Interviewer: The target is a DWNN domain-containing protein from Percomorphaceae.

Target sequence: MAHIHYKFASKRSPDTVIFDGPHITLQELKRLIMEREKLRSGDCDLQITNSQTKEEFTDGEGLIAKGSSVIVRRIPVVGARSSSNSKIRNMYVFSRSSHM

Starting minibinder: RNMTEKEIDKYYNKTLELLEEAPLLSKEELIELARDVASDFLWDYGEEYEDELSDEETKNTVKAFAKIRDKLIKLIYKEKLQ

The two are predicted to dock like this:
């Protein structure tokens, strides 16, 4: 019944997750998006930003109102154990950081 | 391992597709979009070929993406300003 509209920052095609009630927590929103996108929480985390205000949601128990539109980005998982995550993290940091 | 021409063309064409909305985007929005596309391609490239890359090759790959990204930003912005 209730919807959150999301779009990956690197894509044009938006999508929607559905839930019951007037709002959803950030951690549950991430779970629903990962499930729909077939992403595993061990492989990545998500950065969720309000598409209108541009402010990042950082509190996992914080509430996001139904009908909100958000921008989604893949980010590295904190505490990853493999060298694969180290290289991906370096590539990600370089591409997001300011550089001359 | 170095990026193939096919991989470069895929990144270039995908970036152009997304930047074609440049008339509607501010300069800052265009730069951010280009950074997001580069990040996504780097993530996927790293997941597929990470075990085939030395640390130096990883650095060179990131630089190659950044150079292409920056050239595309200049091209689109120059055309928008013309």
């Amino acid at each position: 019944m209730a919807h959150i509209h999301y779009k990956f920052a690197s894509k044009r095609s938006p999508d929607t997750v559905i839930f019951d009630g007037p709002h959803i927590t950030l951690q549950e929103l991430k779970r629903l998006i990962m499930e729909r996108e077939k992403l595993r929480s061990g492989d990545c985390d998500l950065q969720i930003t309000n598409s209108q205000t541009k402010e990042e949601f950082t509190d996992g128990e914080g509430l996001i109102a139904k009908g909100s539109s958000v921008i989604v980005r893949r980010i590295p998982v904190v505490g990853a154990r493999s060298s694969s995550n180290s290289k991906i993290r370096n590539m990600y940091v370089f591409s997001r950081s300011s550089h001359m | 391992r170095n990026m193939t021409e096919k991989e470069i063309d895929k990144y270039y064409n995908k970036t152009l597709e997304l930047l074609e909305e440049a008339p509607l985007l501010s300069k800052e929005e265009l730069i951010e979009l280009a950074r997001d596309v580069a990040s996504d391609f780097l993530w996927d490239y790293g997941e597929e070929y990470e075990d085939e890359l030395s640390d130096e090759e990883t650095k060179n790959t990131v630089k190659a993406f950044a150079k292409i990204r920056d050239k595309l930003i200049k091209l689109i912005y120059k055309e928008k300003l013309q």

Designer: All structures here are computed, and every binding effect is a prediction drawn from them, not a measurement.

Interviewer: The first step is D to E at position 44 of the binder. Is it worth making?

Designer: Probably not; binding is predicted to fall. D44, on helix 2, forms a salt bridge with target R74, and the variant has no reliable bound arrangement. Glutamate keeps the charge, so its extra length may be the problem. The starting design remains the template, the best so far, on which each step builds.

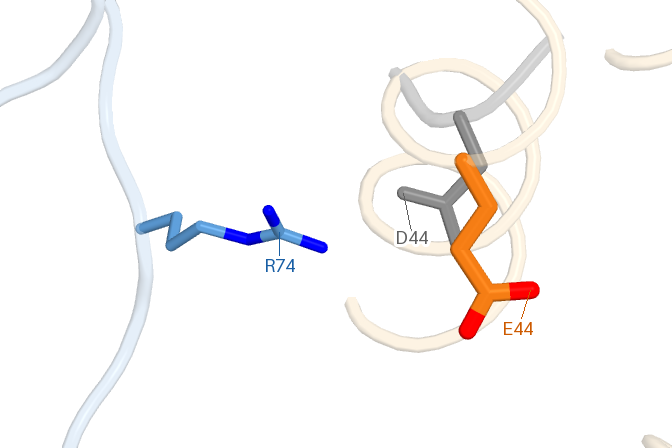
D to E at binder position 44 near target R74, with the old side chain gray, the new one orange and target residues blue. The close-ups each come from a single predicted structure, whose polar contacts are dashed; the text follows the consensus of the predictions, so the two can differ.

Interviewer: How do D to S at position 36, D to R at 40 and A to D at 66 compare with the template?

Designer: They probably underperform it badly. D36 pairs with target R73 and R96, while D40 pairs with target R74 and hydrogen-bonds to S10. Binder A66 has no stable contact. The variant's placement is uncertain, but removing both acids and adding arginine plausibly turns attraction into repulsion.

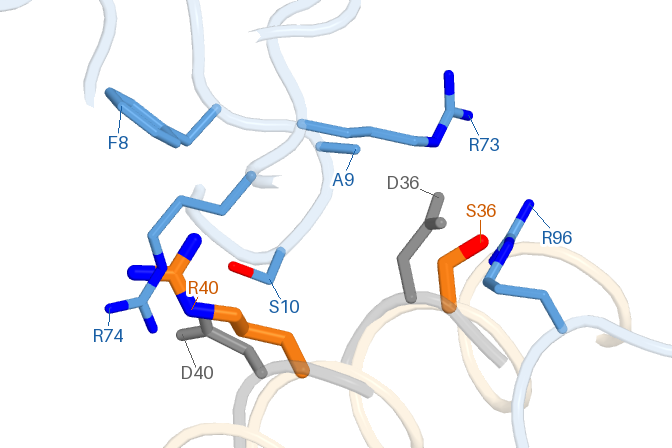
D to R at 40 and D to S at 36, overlaid near target S10, R73, R74 and R96.

Interviewer: What's the likely effect of D to H at position 40, G to P at 46 and A to R at 66?

Designer: Likely a large loss in binding, with no dependable docking. Histidine lacks the negative charge that D40 offers target R74. Binder G46 only grazes target I88 and M91, but proline there could distort helix 2. The individual effects can't be separated.

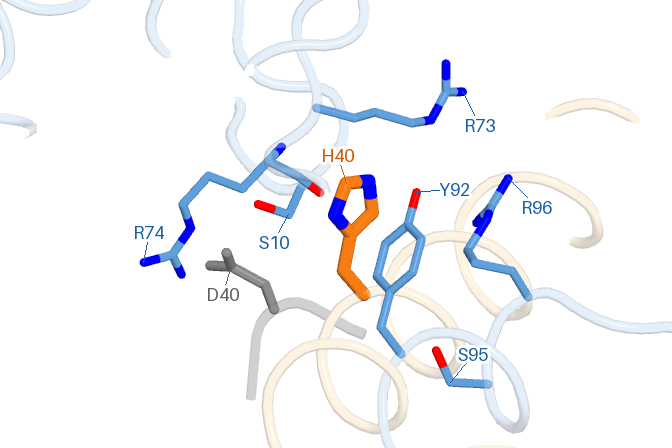
D to H at 40, overlaid near target S10 and R74.

Interviewer: Better, worse or tie: R to Q at position 35, L to K at 42 and T to L at 58?

Designer: Worse, by prediction, and the complex is unresolved. L42 and T58 both rest against target M91, while binder R35 just brushes target R96 and S98. A charged lysine may suit that greasy methionine poorly, though any of these substitutions could contribute.

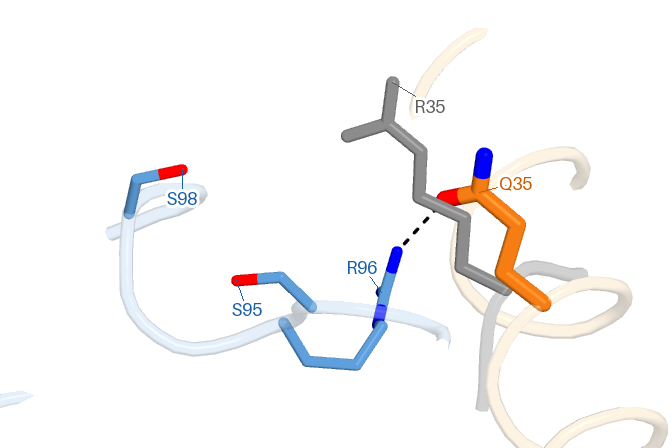
R to Q at 35, with target S95, R96 and S98.

Interviewer: Does E to R at position 47 leave binding unchanged?

Designer: Yes, predicted binding is about the same. E47 skims target R74 and I88; the arginine skims only I88, and binder D40 gains a backbone hydrogen bond to R74. Such a peripheral position apparently tolerates charge reversal. The template keeps E47.

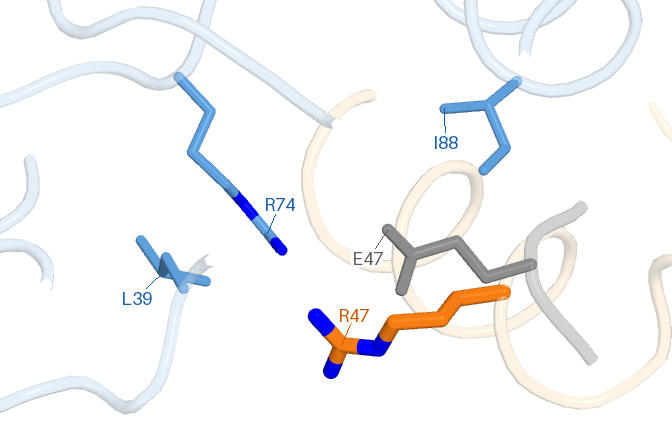
E to R at 47, with target L39, R74 and I88.

Interviewer: Is it worth combining L to Q at position 18, W to V at 43 and R to K at 69?

Designer: Probably not; binding is predicted to drop, with no clear placement. W43 lies against target C44, R74, I75, P76, I88 and Y92, a surface valine is probably too small to cover. Binder L18's packing on target R12 may also suffer, whereas binder R69 hardly reaches target S95.

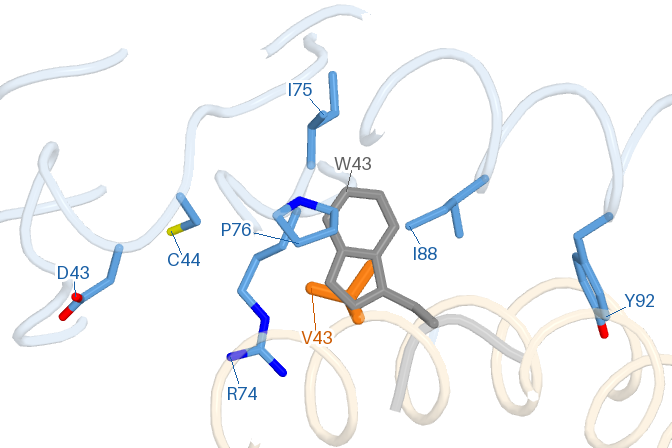
W to V at 43, with target C44, R74, I75, P76, I88 and Y92.

Interviewer: Weigh L to T at position 18, D to I at 36 and S to Y at 39 against the template.

Designer: The variant probably falls far short, and its position on the target is unclear. Isoleucine cannot keep D36's salt bridges. S39 sits against target Y92 and hydrogen-bonds to S95, so tyrosine may crowd that spot, while threonine offers target R12 less packing surface than leucine.

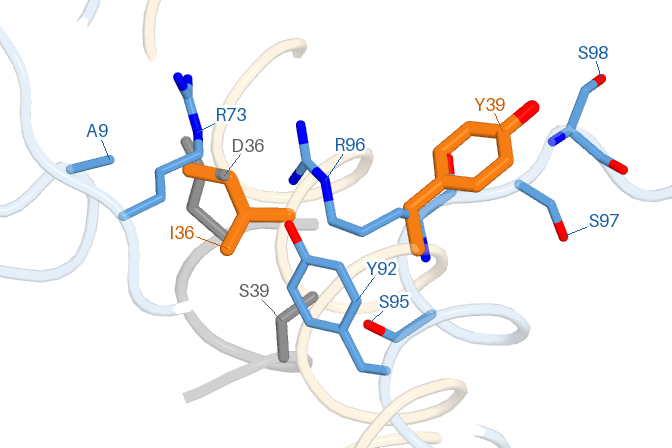
D to I at 36 and S to Y at 39, overlaid near target R73, Y92, S95 and R96.

Interviewer: What should we expect from D to Q at position 40, W to Y at 43 and V to Y at 62?

Designer: A large predicted loss, without a trustworthy complex. Glutamine can hydrogen-bond but brings target R74 no charge. Tyrosine is smaller than W43 and much bulkier than V62, which meets target M91 and F94, so packing may suffer too.

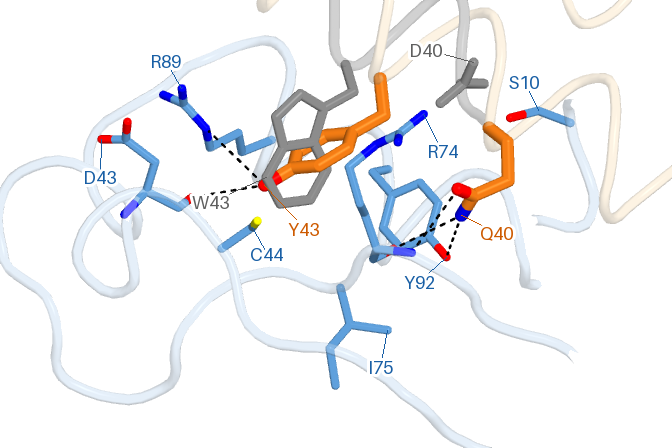
W to Y at 43 and D to Q at 40, with target S10, R74, I75 and Y92.

Interviewer: How would you tag V to N at position 37, W to E at 43 and K to Y at 63: better, worse or tie?

Designer: Far worse in the prediction, with no settled binding mode. V37 touches target S10, and binder K63 has no lasting partner. Although target R74 is nearby, an acid at 43 probably cannot replace tryptophan's broad packing surface. This step doesn't isolate that effect.

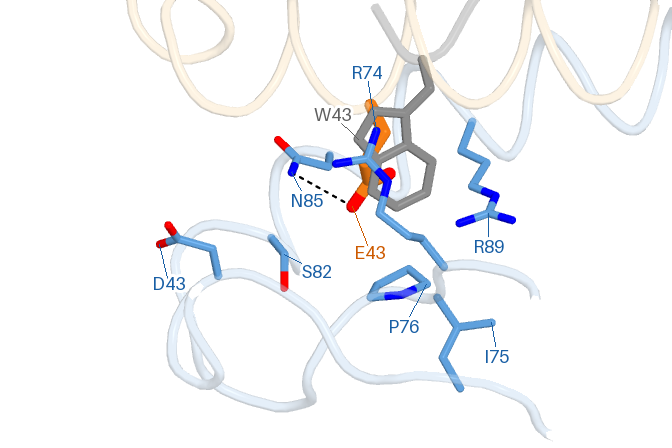
W to E at 43, with target R74, I75 and P76.

Interviewer: Is binding the same after D to P at position 40?

Designer: No, it is predicted to go down sharply, and no reliable complex emerges. Proline cannot reproduce aspartate's bonds to target S10 and R74. It also lacks the backbone NH a helix uses, so lost contacts and a bent helix 2 are both plausible causes.

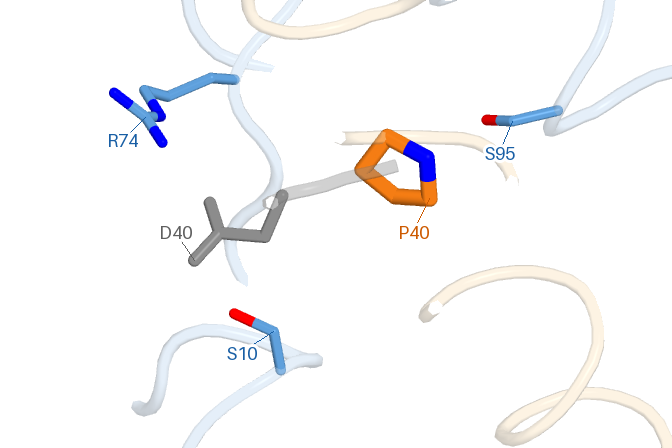
D to P at 40, overlaid near target S10, R74 and S95.

Interviewer: Would D to F at position 36 pay off?

Designer: Probably not; a steep fall in binding is predicted, and the docking becomes uncertain. D36 touches target A9 and bridges to R73 and R96. Since this substitution comes alone, it suggests that the basic patch prefers a small acid to a bulky neutral ring.

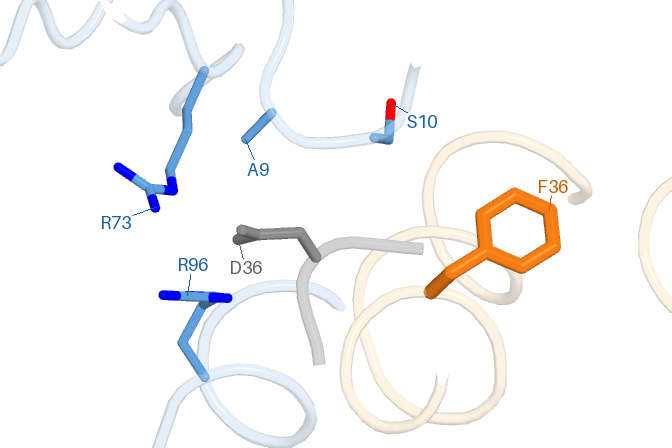
D to F at 36, overlaid near target A9, R73 and R96.

Interviewer: How do D to W at position 40, W to Q at 43 and L to D at 53 measure up to the template?

Designer: They probably do far worse, with no convincing placement. Both D40's charge and W43's ring are taken away from target R74. Binder L53, in a loop, has a backbone hydrogen bond to target K87, so its side chain's role is harder to judge.

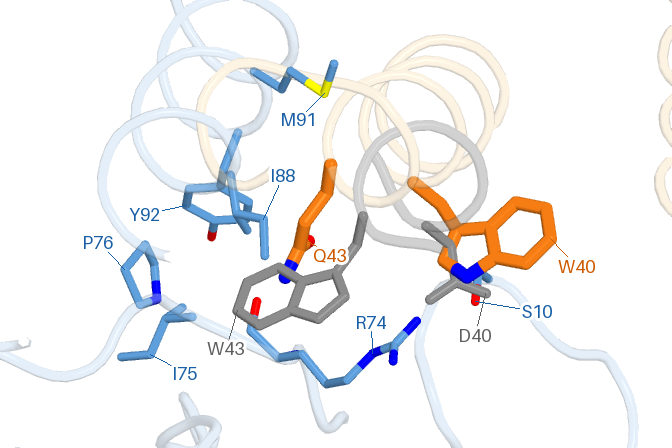
W to Q at 43 and D to W at 40, overlaid near target S10, R74, I88 and Y92.

Interviewer: What is likely with E to W at position 32, D to Y at 40 and K to L at 63?

Designer: A large loss in predicted binding. E32 and D40 form salt bridges with target R73 and R74 respectively, which aromatic rings cannot replace. Binder K63 has no steady contact to lose. The variant's own contacts are too uncertain to read.

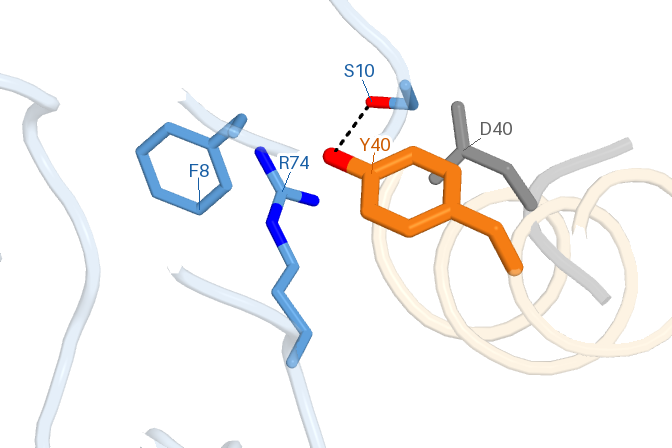
D to Y at 40, with target F8, S10 and R74.

Interviewer: Better, worse or tie for L to R at position 18, V to A at 37 and W to Y at 43?

Designer: Worse, as modelled, and without a firm placement. Arginine at 18 may repel target R12, alanine offers target S10 less surface, and tyrosine may only partly fill tryptophan's site. None can be singled out.

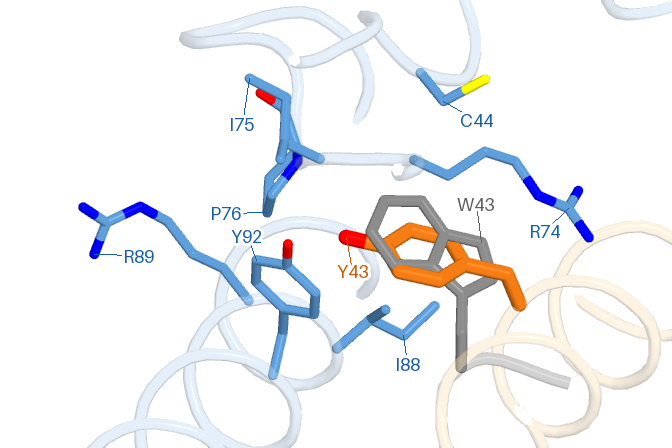
W to Y at 43, with target C44, R74, P76 and Y92.

Interviewer: Does binding hold steady with E to G at position 32, W to F at 43 and S to E at 54?

Designer: No, it is expected to go down, and the bound geometry is unclear. Glycine removes the salt bridge to target R73 and may loosen helix 2. Phenylalanine lacks tryptophan's breadth and ring NH. Binder S54 has only a glancing contact with target K87. The template is still the starting design.

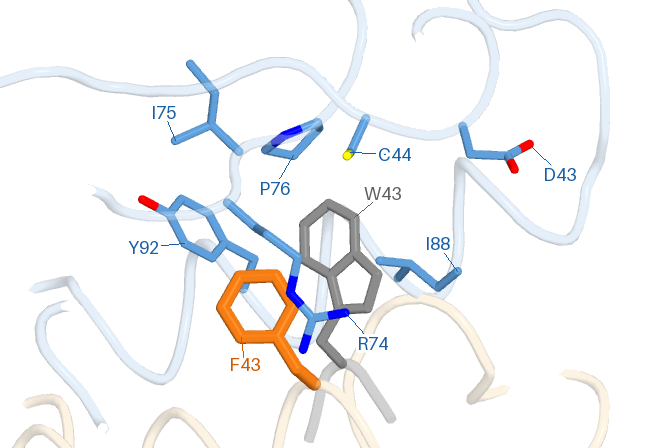
W to F at 43, overlaid near target R74, I75, P76 and Y92.

Interviewer: Is T to V at position 58 worth making?

Designer: Probably, yes. A large gain in binding is predicted. T58, on helix 3, rests on target M91, whereas valine lies against target K87 and I88. Swapping a hydroxyl for a methyl keeps the shape and plausibly suits isoleucine and lysine's hydrocarbon stem.

The interface also shifts elsewhere. Binder L18 gains packing on target S10, binder D40 gains target F8, and binder V37 moves from target S10 to A9. Binder E21 and D36 lose their packing on target R12 and A9 respectively. This variant becomes the template.

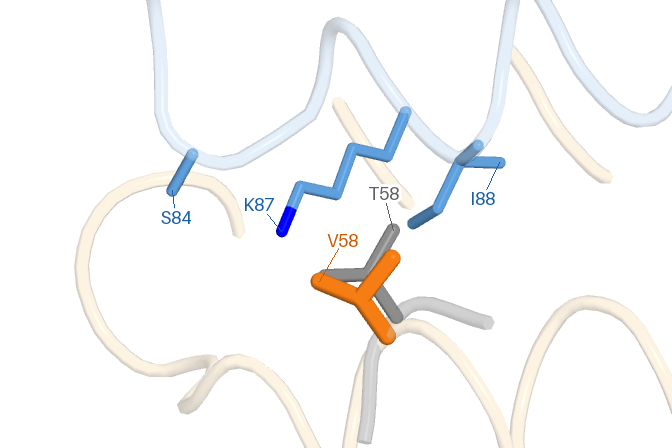
T to V at 58, with the earlier binder overlaid on the new pose near target S84, K87 and I88.

Interviewer: How does R to S at position 35 compare with that template?

Designer: It probably underperforms by a wide margin. R35 only brushes target R96 and S98, and serine makes a backbone hydrogen bond to R96. Binder E21 and D36 recover their earlier packing, but V37 loses target A9, and D40 loses target F8 and a hydrogen bond to A9's backbone. A poorer fit on that target loop may explain the drop. The template keeps R35.

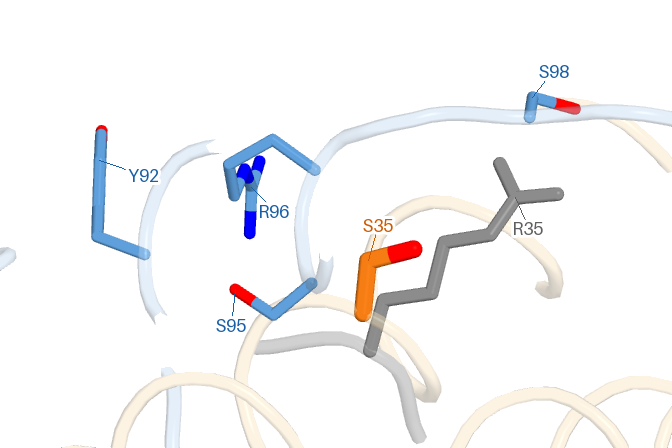
R to S at 35, with target Y92, S95, R96 and S98.

Interviewer: What's the likely effect of R to S at position 35 together with G to I at 46 and E to P at 50?

Designer: Likely a gain in predicted binding, and all three join V58 in the template. The local contacts don't explain it. G46's backbone hydrogen bond and E50's packing, both with target N85, disappear. Binder I46 merely grazes target I88, binder S35 skims target F94 and R96, and P50 has no stable partner.

Elsewhere, binder V37 regains target S10, while binder S39 gains a hydrogen bond to target Y92 and packing on F94. Perhaps isoleucine and proline stiffen the end of helix 2 and the following loop. Serine alone is unfavorable, so its effect appears to depend on its company.

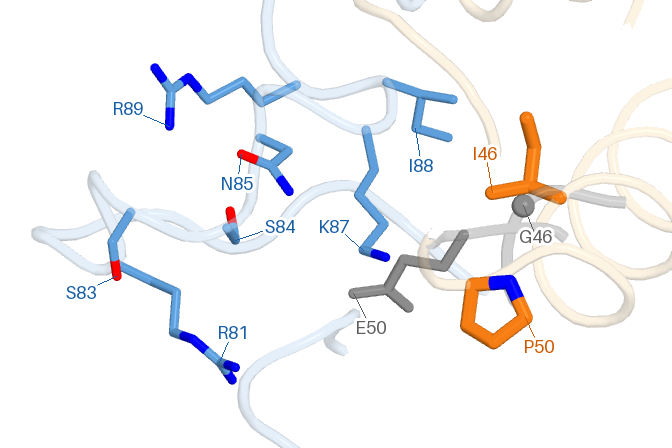
E to P at 50 and G to I at 46, with target S84, N85, K87 and I88.

Interviewer: Better, worse or tie: S to Y at position 39, D to T at 40 and D to Q at 51?

Designer: Far worse, by prediction, with no credible docking, so the template stands. D40 now packs against target F8 and S10, hydrogen-bonds to A9, S10 and R74, and keeps its salt bridge. Neutral threonine is unlikely to sustain that network, and tyrosine may not fit where S39 meets target Y92 and F94. Binder D51 has no consistent contact.

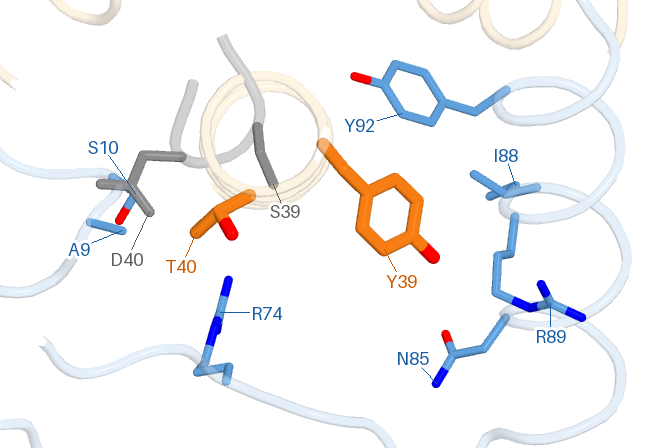
D to T at 40 and S to Y at 39, with target A9, S10, R74 and Y92.

Interviewer: Which design is best overall?

Designer: The one carrying T to V at position 58, R to S at 35, G to I at 46 and E to P at 50. It is predicted to bind far better than the start, with a confidently modelled interface.

Final sequence: RNMTEKEIDKYYNKTLELLEEAPLLSKEELIELASDVASDFLWDYIEEYPDELSDEEVKNTVKAFAKIRDKLIKLIYKEKLQ

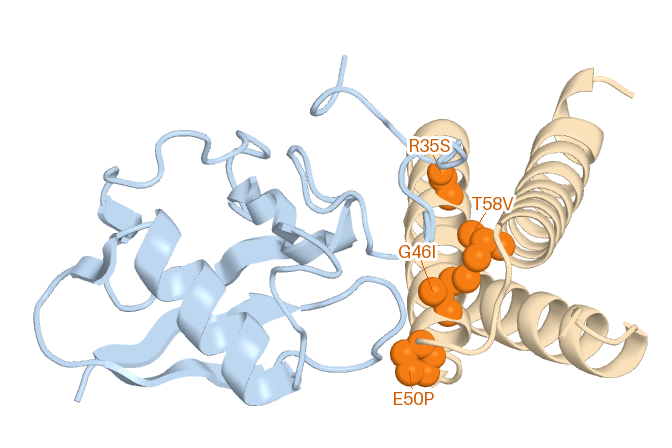
The whole final complex, with the target pale blue, the binder pale orange and side chains that differ from the start as orange spheres.

Interviewer: What does this target want from a binder?

Designer: The predictions favor an acidic helix 2 facing the target's arginines: binder E32 and D36 for R73, and D40 and D44 for R74. Aspartate is preferred to glutamate at 44, and D40 also ties into the target loop from F8 to S10. On helix 1, E17 and E21 pair with target R12, with binder L18 packing alongside.

They also favor a broad ring at 43, where tryptophan covers the patch around target I75, P76 and Y92, although every replacement there comes with other substitutions. Small S39 and nonpolar L42, V62 and F65 meet the target stretch from I88 to F94. The clearest single gain is valine at 58, beside target K87.

The predictions argue against neutral or basic residues at 36 and 40, proline in the middle of helix 2, serine at 35 without its companion substitutions and, less certainly, bulk at 39 or a smaller side chain at 43.